Design review of a minibinder against a LAGLIDADG endonuclease

The target, a LAGLIDADG endonuclease from leotiomyceta or possibly one domain of it: MNIPIKYPASITINSTWFAGFFDADGTITYSIKNNYPQLTISVTNKLLIDVINYKHVFKGNVYFDKGQNGYYKWSIQSKADIDYFKTYLLKYPCKSKKKRFFFINKYYELKYLKAYCALPDNARAKAWANFNNKWNNIG

The starting binder, 69 residues long: SERRRIRRDFLRGSRRDYSVMGRALREMRAARRAGDRREYSELKQIYEIKVEFAIENVADYRRKMRALQ

A model of the two together, with the target as the first chain:
């Protein structure tokens, strides 16, 4: 399934450019709001053109953050968008995020088991706490 | 020392992994006795996830120790 090329051909969806850029400036994080976890994959850069390419290929949102002379941020949060980006990274692996990449699947497995809201003495709650500890010890 | 810190982190991580695995196995046994197939299946998934974490913990420990030699 090919996305139409509207940019210079040297930085299209079939190049390693996205993986290299993500290796340097990408992040994989999650947060909990209203006792509900949300995973975010994001990339930041001073130049809009470098960040907007991610939106055109992988969907998601781009916005401008005014902090520290300003920068642009692309992010995805839906499982569908994250799964699509994961298939790209399987083809063009990113060394610096290899352990976090492994943890994405475990994050969703635990999320679907509702481990984040299990009763305290349940094995699910213990597994979620252990996952959080491992996540925070990955650079 | 760095070697002592790496060993301490590994043992602590292993203890946590094994504690969760043990709890899951006990709850699976209770679910089987109660005939609760859904609960048994979900706890088995928890157990399997923690087995994978324990394996990765050992692999990570070995990599860190090799890097010090």
């Amino acid at each position: 399934m090919n996305i139409p090329i509207k940019y210079p051909a040297s930085i299209t969806i079939n190049s390693t450019w996205f993986a290299g850029f993500f290796d340097a400036d990408g992040t994989i994080t999650y947060s909990i709001k209203n006792n509900y976890p949300q995973l975010t994959i994001s990339v930041t850069n001073k130049l809009l053109i470098d960040v907007i390419n991610y939106k055109h290929v992988f969907k998601g949102n781009v916005y401008f953050d005014k902090g520290q002379n300003g920068y642009y941020k692309w992010s995805i949060q839906s499982k569908a968008d994250i799964d699509y980006f994961k298939t790209y990274l399987l083809k063009y692996p990113c060394k610096s995020k290899k352990k976090r990449f492994f943890f994405i699947n475990k994050y969703y497995e635990l999320k679907y088991l509702k481990a984040y809201c299990a009763l305290p003495d349940n094995a699910r709650a213990k597994a979620w706490a252990n996952f959080n500890n491992k996540w925070n010890n990955i650079g | 020392s760095e070697r002592r810190r790496i060993r301490r982190d590994f043992l602590r991580g292993s203890r946590r992994d094994y504690s969760v695995m043990g709890r899951a196995l006990r709850e699976m046994r209770a679910a089987r006795r109660a005939g609760d197939r859904r609960e048994y299946s979900e706890l088995k998934q928890i157990y399997e996830i923690k087995v994978e974490f324990a394996i990765e913990n050992v692999a990570d420990y070995r990599r860190k120790m090799r890097a010090l030699q």

The site is a largely helical surface running from Lys99 to Lys134 of the target, where lysines and an arginine lie among phenylalanines, leucines and alanines. The binder meets it with two helices. Residues numbered up to 69 below are the binder's, and all higher numbers are the target's. Every structure and outcome here is a computed prediction, and nothing has been measured. Each mutant is built on the best design so far, called the reference, and compared with it.

The first mutant is F53Y. Phe53, on the binder's second helix, sits among the target's Phe103, Lys106, Phe131 and Lys134. What the replacement does is reduce predicted binding, and it is dropped. The mutant has no reliable placement on the target, possibly because the added hydroxyl is costly to bury between aromatic rings.

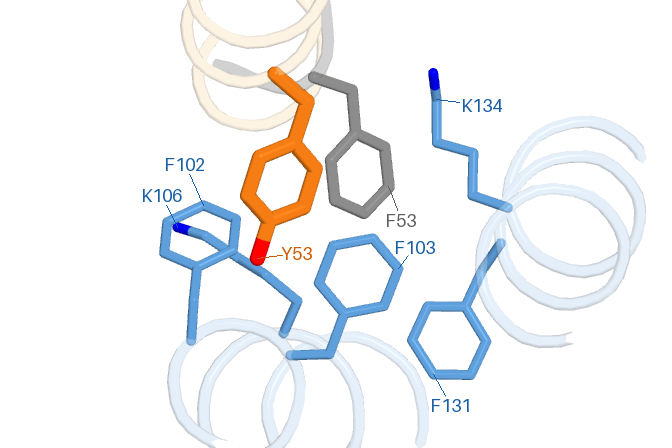
F53Y overlaid on the reference pose near Phe103 and Phe131, with the old side chain gray, the new one orange and target residues blue. In every panel, a dashed line is a polar contact in that particular model; the text counts only contacts that most of the models share.

I46V+E56H also changes the second helix. Ile46 rests against Leu113, Arg124 and Ala127, while Glu56 only grazes Lys99. Under this pair, predicted binding is far better, and the mutant becomes the reference. Val46 keeps only the Arg124 contact, and His56 lies against Phe102. Lys50 leaves Ala127 and takes over from Asp17 in hydrogen bonding to Asn130. The histidine ring may usefully cover an aromatic surface, but neither replacement is isolated here.

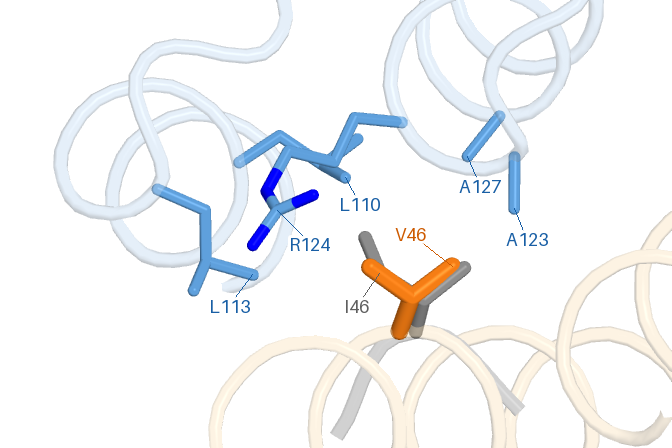
I46V beside the target's Leu113, Arg124 and Ala127.

K50N shortens the lysine that now bonds to Asn130 and removes its charge. Checked in silico, it looks like a large downgrade, so Lys50 stays. No dependable bound arrangement emerges, leaving no contacts to explain the loss.

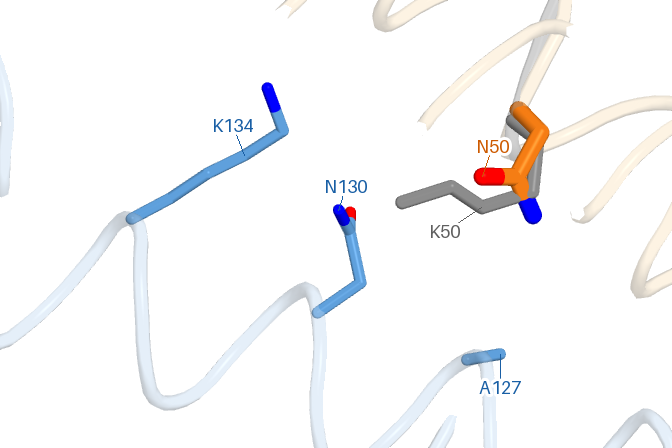
K50N overlaid on the reference pose near the target's Ala127, Asn130 and Lys134.

D60Y puts an aromatic ring late in the second helix, where Asp60 brushes Lys99. Its effect is to cut predicted binding sharply, and it is set aside. The pose is uncertain, but an acid probably suits this lysine-rich edge better than a bulky neutral ring.

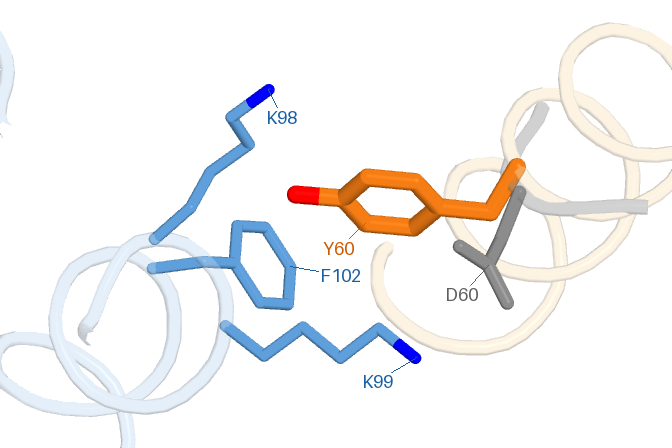
D60Y overlaid on the reference pose near the target's Lys98, Lys99 and Phe102.

I49Q places an amide midway along the second helix, where Ile49 lies against Glu109 and Leu110. With it, modelled binding is far worse, and the reference stands. The binder cannot be placed with confidence. A likely cause is the loss of a nonpolar partner for Leu110.

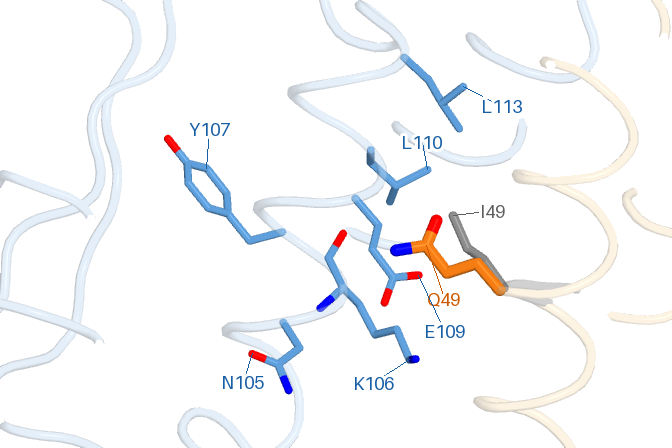
I49Q overlaid on the reference pose near the target's Lys106, Glu109 and Leu110.

D9R+R23Q alters the first helix. Asp9 has no steady target contact, while Arg23 bonds to the backbone of the loop residue Asp121 and touches Ala123 and the similarly charged Lys126. In silico this looks like an upgrade, and both replacements carry forward. Gln23 keeps those contacts and adds a hydrogen bond to Lys126, whereas Arg9 just reaches Gly139. Trading repulsion for a hydrogen bond is a plausible reason, though Arg9 may contribute.

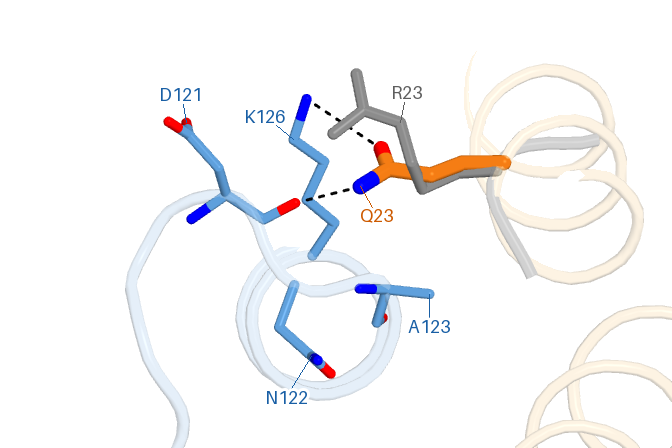
R23Q beside the target's Asp121, Ala123 and Lys126.

E27Y+F53W enlarges a residue on each helix. Glu27 touches Ala123 and bonds to its backbone, and Phe53 now contacts Phe102 as well as its original partners. What the pair does is greatly weaken predicted binding, and it is discarded. No trustworthy pose remains. Tryptophan may crowd the aromatic cluster, or tyrosine may forfeit the backbone bond.

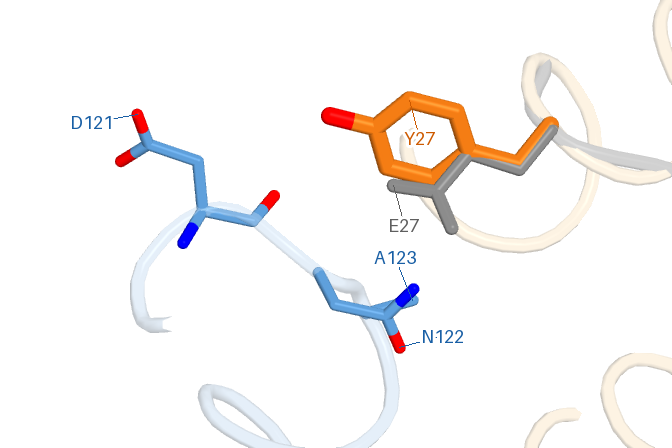
E27Y overlaid on the reference pose near the target's Asp121, Asn122 and Ala123.

D17E+L43Q lengthens Asp17, which forms a salt bridge with Lys134, and replaces Leu43, which skims Ala123 and Arg124. Under these changes, computed binding is far worse, and neither is kept. The placement is again unreliable. The longer acid might misalign the bridge, or glutamine might disturb packing between the binder's own helices.

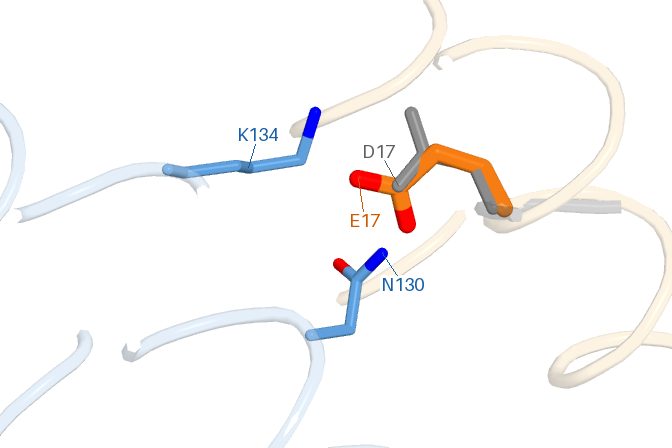
D17E overlaid on the reference pose near the target's Asn130 and Lys134.

K50N returns, now on the reference carrying D9R+R23Q, where Lys50 both touches and hydrogen bonds to Asn130. Checked computationally, it looks like an upgrade and becomes the reference. Asn50 keeps the bond, Asp17 regains its own to Asn130, and His56 reaches Phe103. Meanwhile Gln23 loses its bond to Asp121, Val46 leaves Arg124, and Arg26 approaches the positive Lys126. The same replacement fared far worse earlier, so its value appears to depend on the rest of the binder, in a way the contacts do not explain.

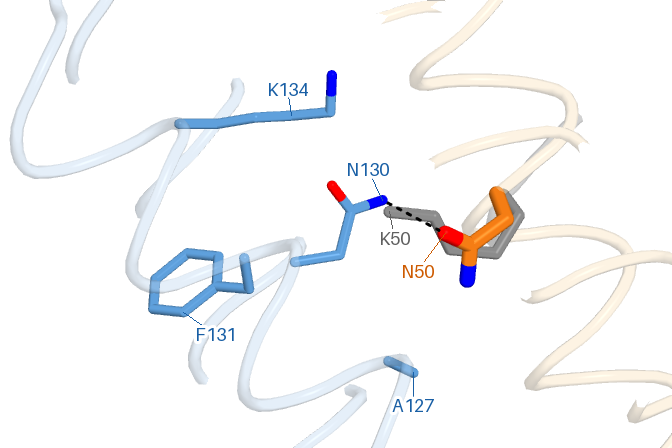
K50N beside the target's Ala127, Asn130, Phe131 and Lys134.

V20T+V46I adds a hydroxyl where Val20 meets Lys126 and Ala127, and restores isoleucine where Val46 now touches Ala123. The pair leaves predicted binding about as it was, so both valines stay. Thr20 keeps the same partners, and Ile46 adds Leu113, Arg124 and Ala127. Among other shifts, Gln23 regains its Asp121 bond and Arg16 loses one to Asn133. The tolerance of isoleucine hints that His56 mattered more in the earlier gain, although V20T clouds the comparison.

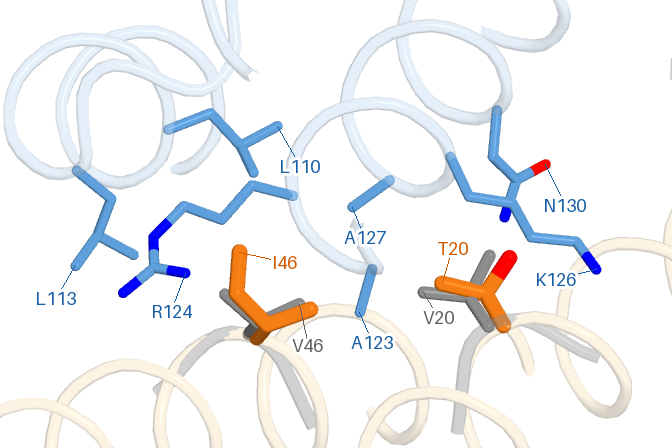
V20T+V46I beside the target's Leu113, Arg124, Lys126 and Ala127.

R16N shortens Arg16, which lies against Asn133 and hydrogen bonds to it from the first helix. Under this replacement, modelled binding is essentially unaffected, and the reference holds. Asn16 makes only glancing contact with Asn130 and Asn133, and a salt bridge from Asp60 to Lys99 disappears. Neither lost interaction seems essential.

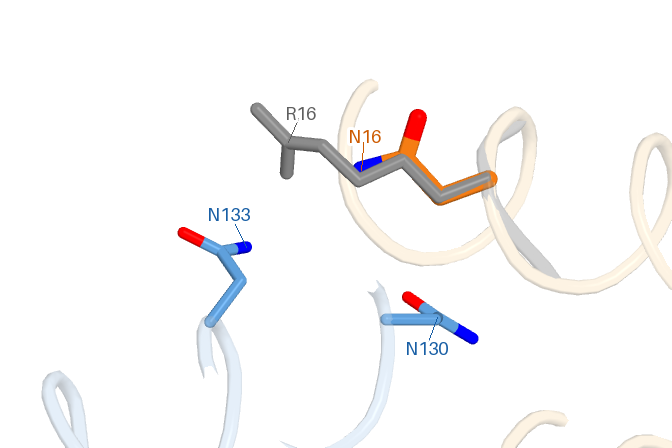
R16N beside the target's Asn130 and Asn133.

R16S+E27M replaces the same arginine along with Glu27, which touches Asn122 and Ala123 and bonds to the latter's backbone. In silico it looks like a steep downgrade and is dropped. There is no credible pose to inspect. Since position 16 tolerates asparagine, suspicion falls on losing Glu27, whose carboxylate can accept a backbone hydrogen bond much better than methionine can. Serine could still share the blame.

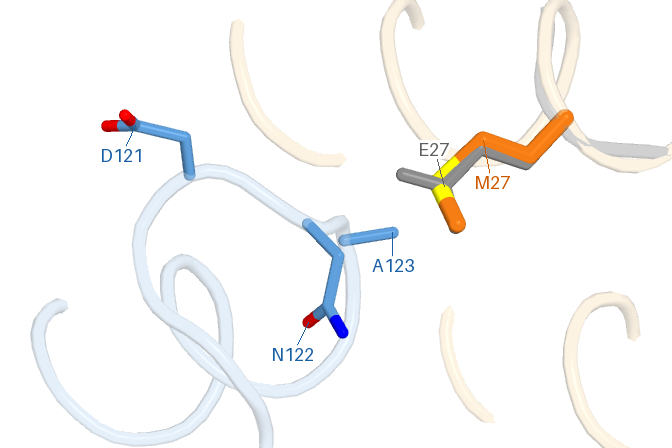
E27M overlaid on the reference pose near the target's Asp121, Asn122 and Ala123.

Q23N+E42W changes Gln23, which rests on Ala123 and Lys126, and Glu42, which touches Leu113 and pairs with Arg124 from the second helix. The net effect is to leave predicted binding roughly unchanged, and neither is adopted. Asn23 almost loses contact, while Trp42 covers Leu113 and Arg124. Val46 regains Arg124, but Glu39 loses its salt bridge to it. Added packing may offset the lost charge pairs.

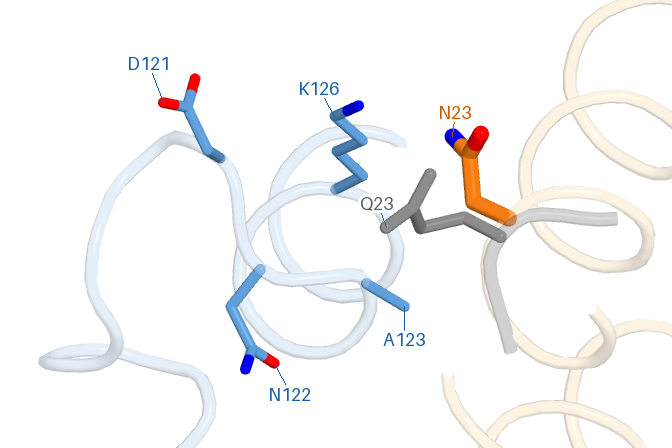
Q23N beside the target's Ala123 and Lys126.

E52D+H56D shortens Glu52, the salt-bridge partner of Lys106, and puts an acid where His56 meets Phe102 and Phe103. With both in place, computed binding is much the same, and the reference stays. Asp52 holds the bridge, Asp56 forms another with Lys99, and Gln45 gains a hydrogen bond to Glu109. These polar contacts may compensate for the missing ring.

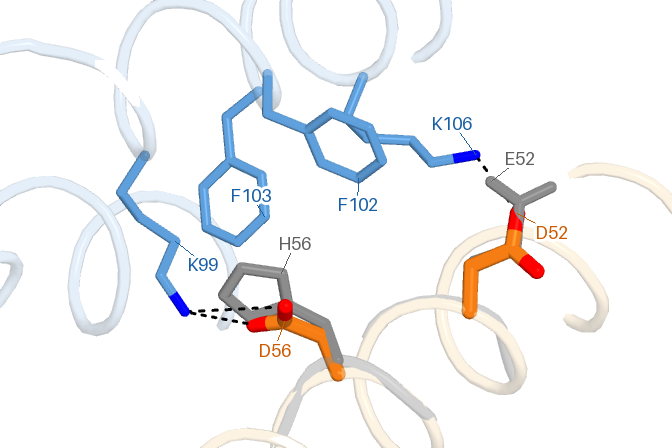
E52D+H56D beside the target's Lys99, Phe102, Phe103 and Lys106.

E42W+I49W introduces tryptophans for Glu42, next to Leu113 and Arg124, and for Ile49, now against Lys106, Glu109 and Leu110. Checked in silico, it looks like a major downgrade and is rejected. Trp42 has the same partners as before. Trp49 exchanges Glu109 for Phe131, while Gln45 and Glu52 lose their packing against Leu113 and Lys106, respectively. Because E42W is tolerated alongside Q23N, the likelier cause is bulk at position 49 displacing its neighbours.

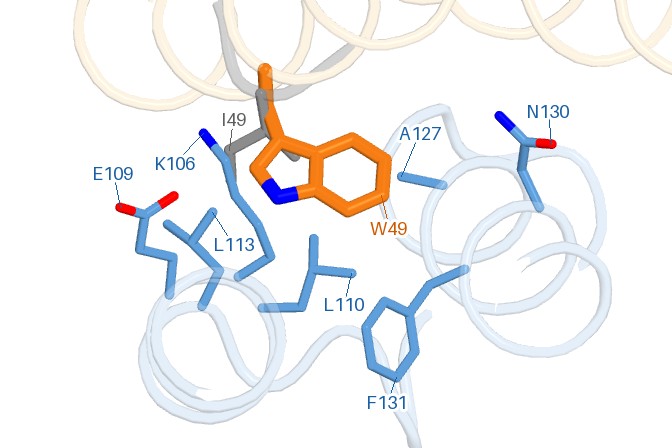
I49W beside the target's Lys106, Glu109, Leu110 and Phe131.

E27D+I49L shortens the acid bonded to the Ala123 backbone and reshapes the side chain facing Lys106, Glu109 and Leu110. What this does is leave predicted binding about level, so the reference is retained. Asp27 preserves the backbone bond and Leu49 keeps the same partners, though Glu52 and His56 lose some packing. Both replacements conserve the original chemistry, which probably explains the tolerance.

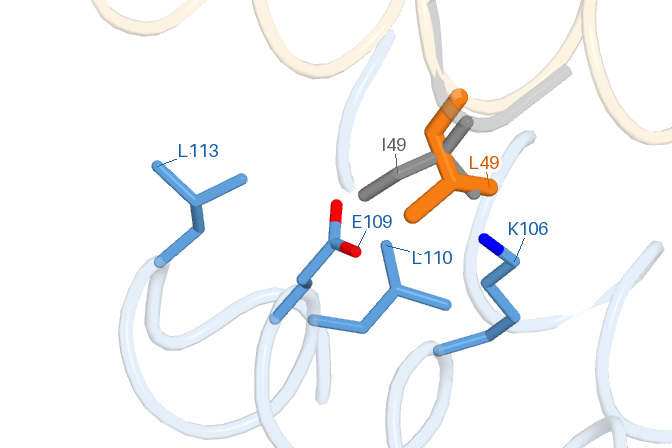
I49L beside the target's Lys106, Glu109 and Leu110.

The best design overall carries D9R+R23Q+I46V+K50N+E56H. It has a confidently modelled interface and is predicted to bind far better than the start.

Its sequence: SERRRIRRRFLRGSRRDYSVMGQALREMRAARRAGDRREYSELKQVYEINVEFAIHNVADYRRKMRALQ

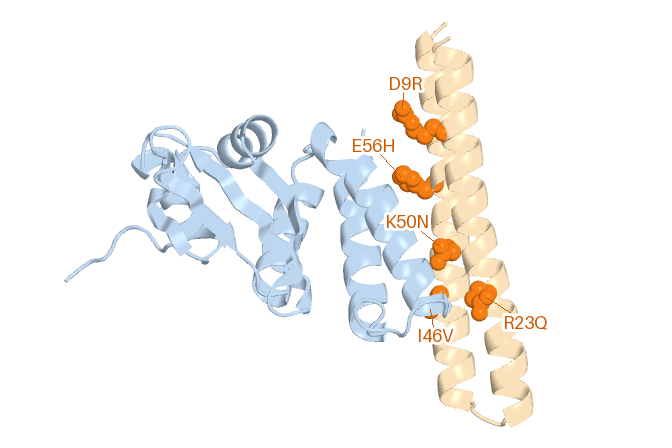
The whole final complex, with the target pale blue, the binder pale orange and side chains that differ from the start as orange spheres.

The predictions favor a closely fitted nonpolar centre on the binder's second helix. Position 53 does best as phenylalanine, set against the target's Phe102, Phe103 and Phe131, and position 49 as isoleucine or leucine against Leu110. Added polarity at either is best avoided, and the mutants containing tryptophan there also fare badly.

Around that centre, the predictions favor an acid at position 27 for the Ala123 backbone, Asp17 for Lys134, an acid at 52 for Lys106, and aspartate over tyrosine at 60, near Lys99. Histidine at 56 against the aromatic patch and neutral glutamine at 23 beside Lys126 each belong to an improving pair. Asparagine at 50 bonds to Asn130, but helps only in the background containing D9R+R23Q, so it needs rechecking in any other. Positions 16, 20, 42 and 46 appear more forgiving, and extra contacts in the mutants tried there bring no clear gain in predicted binding.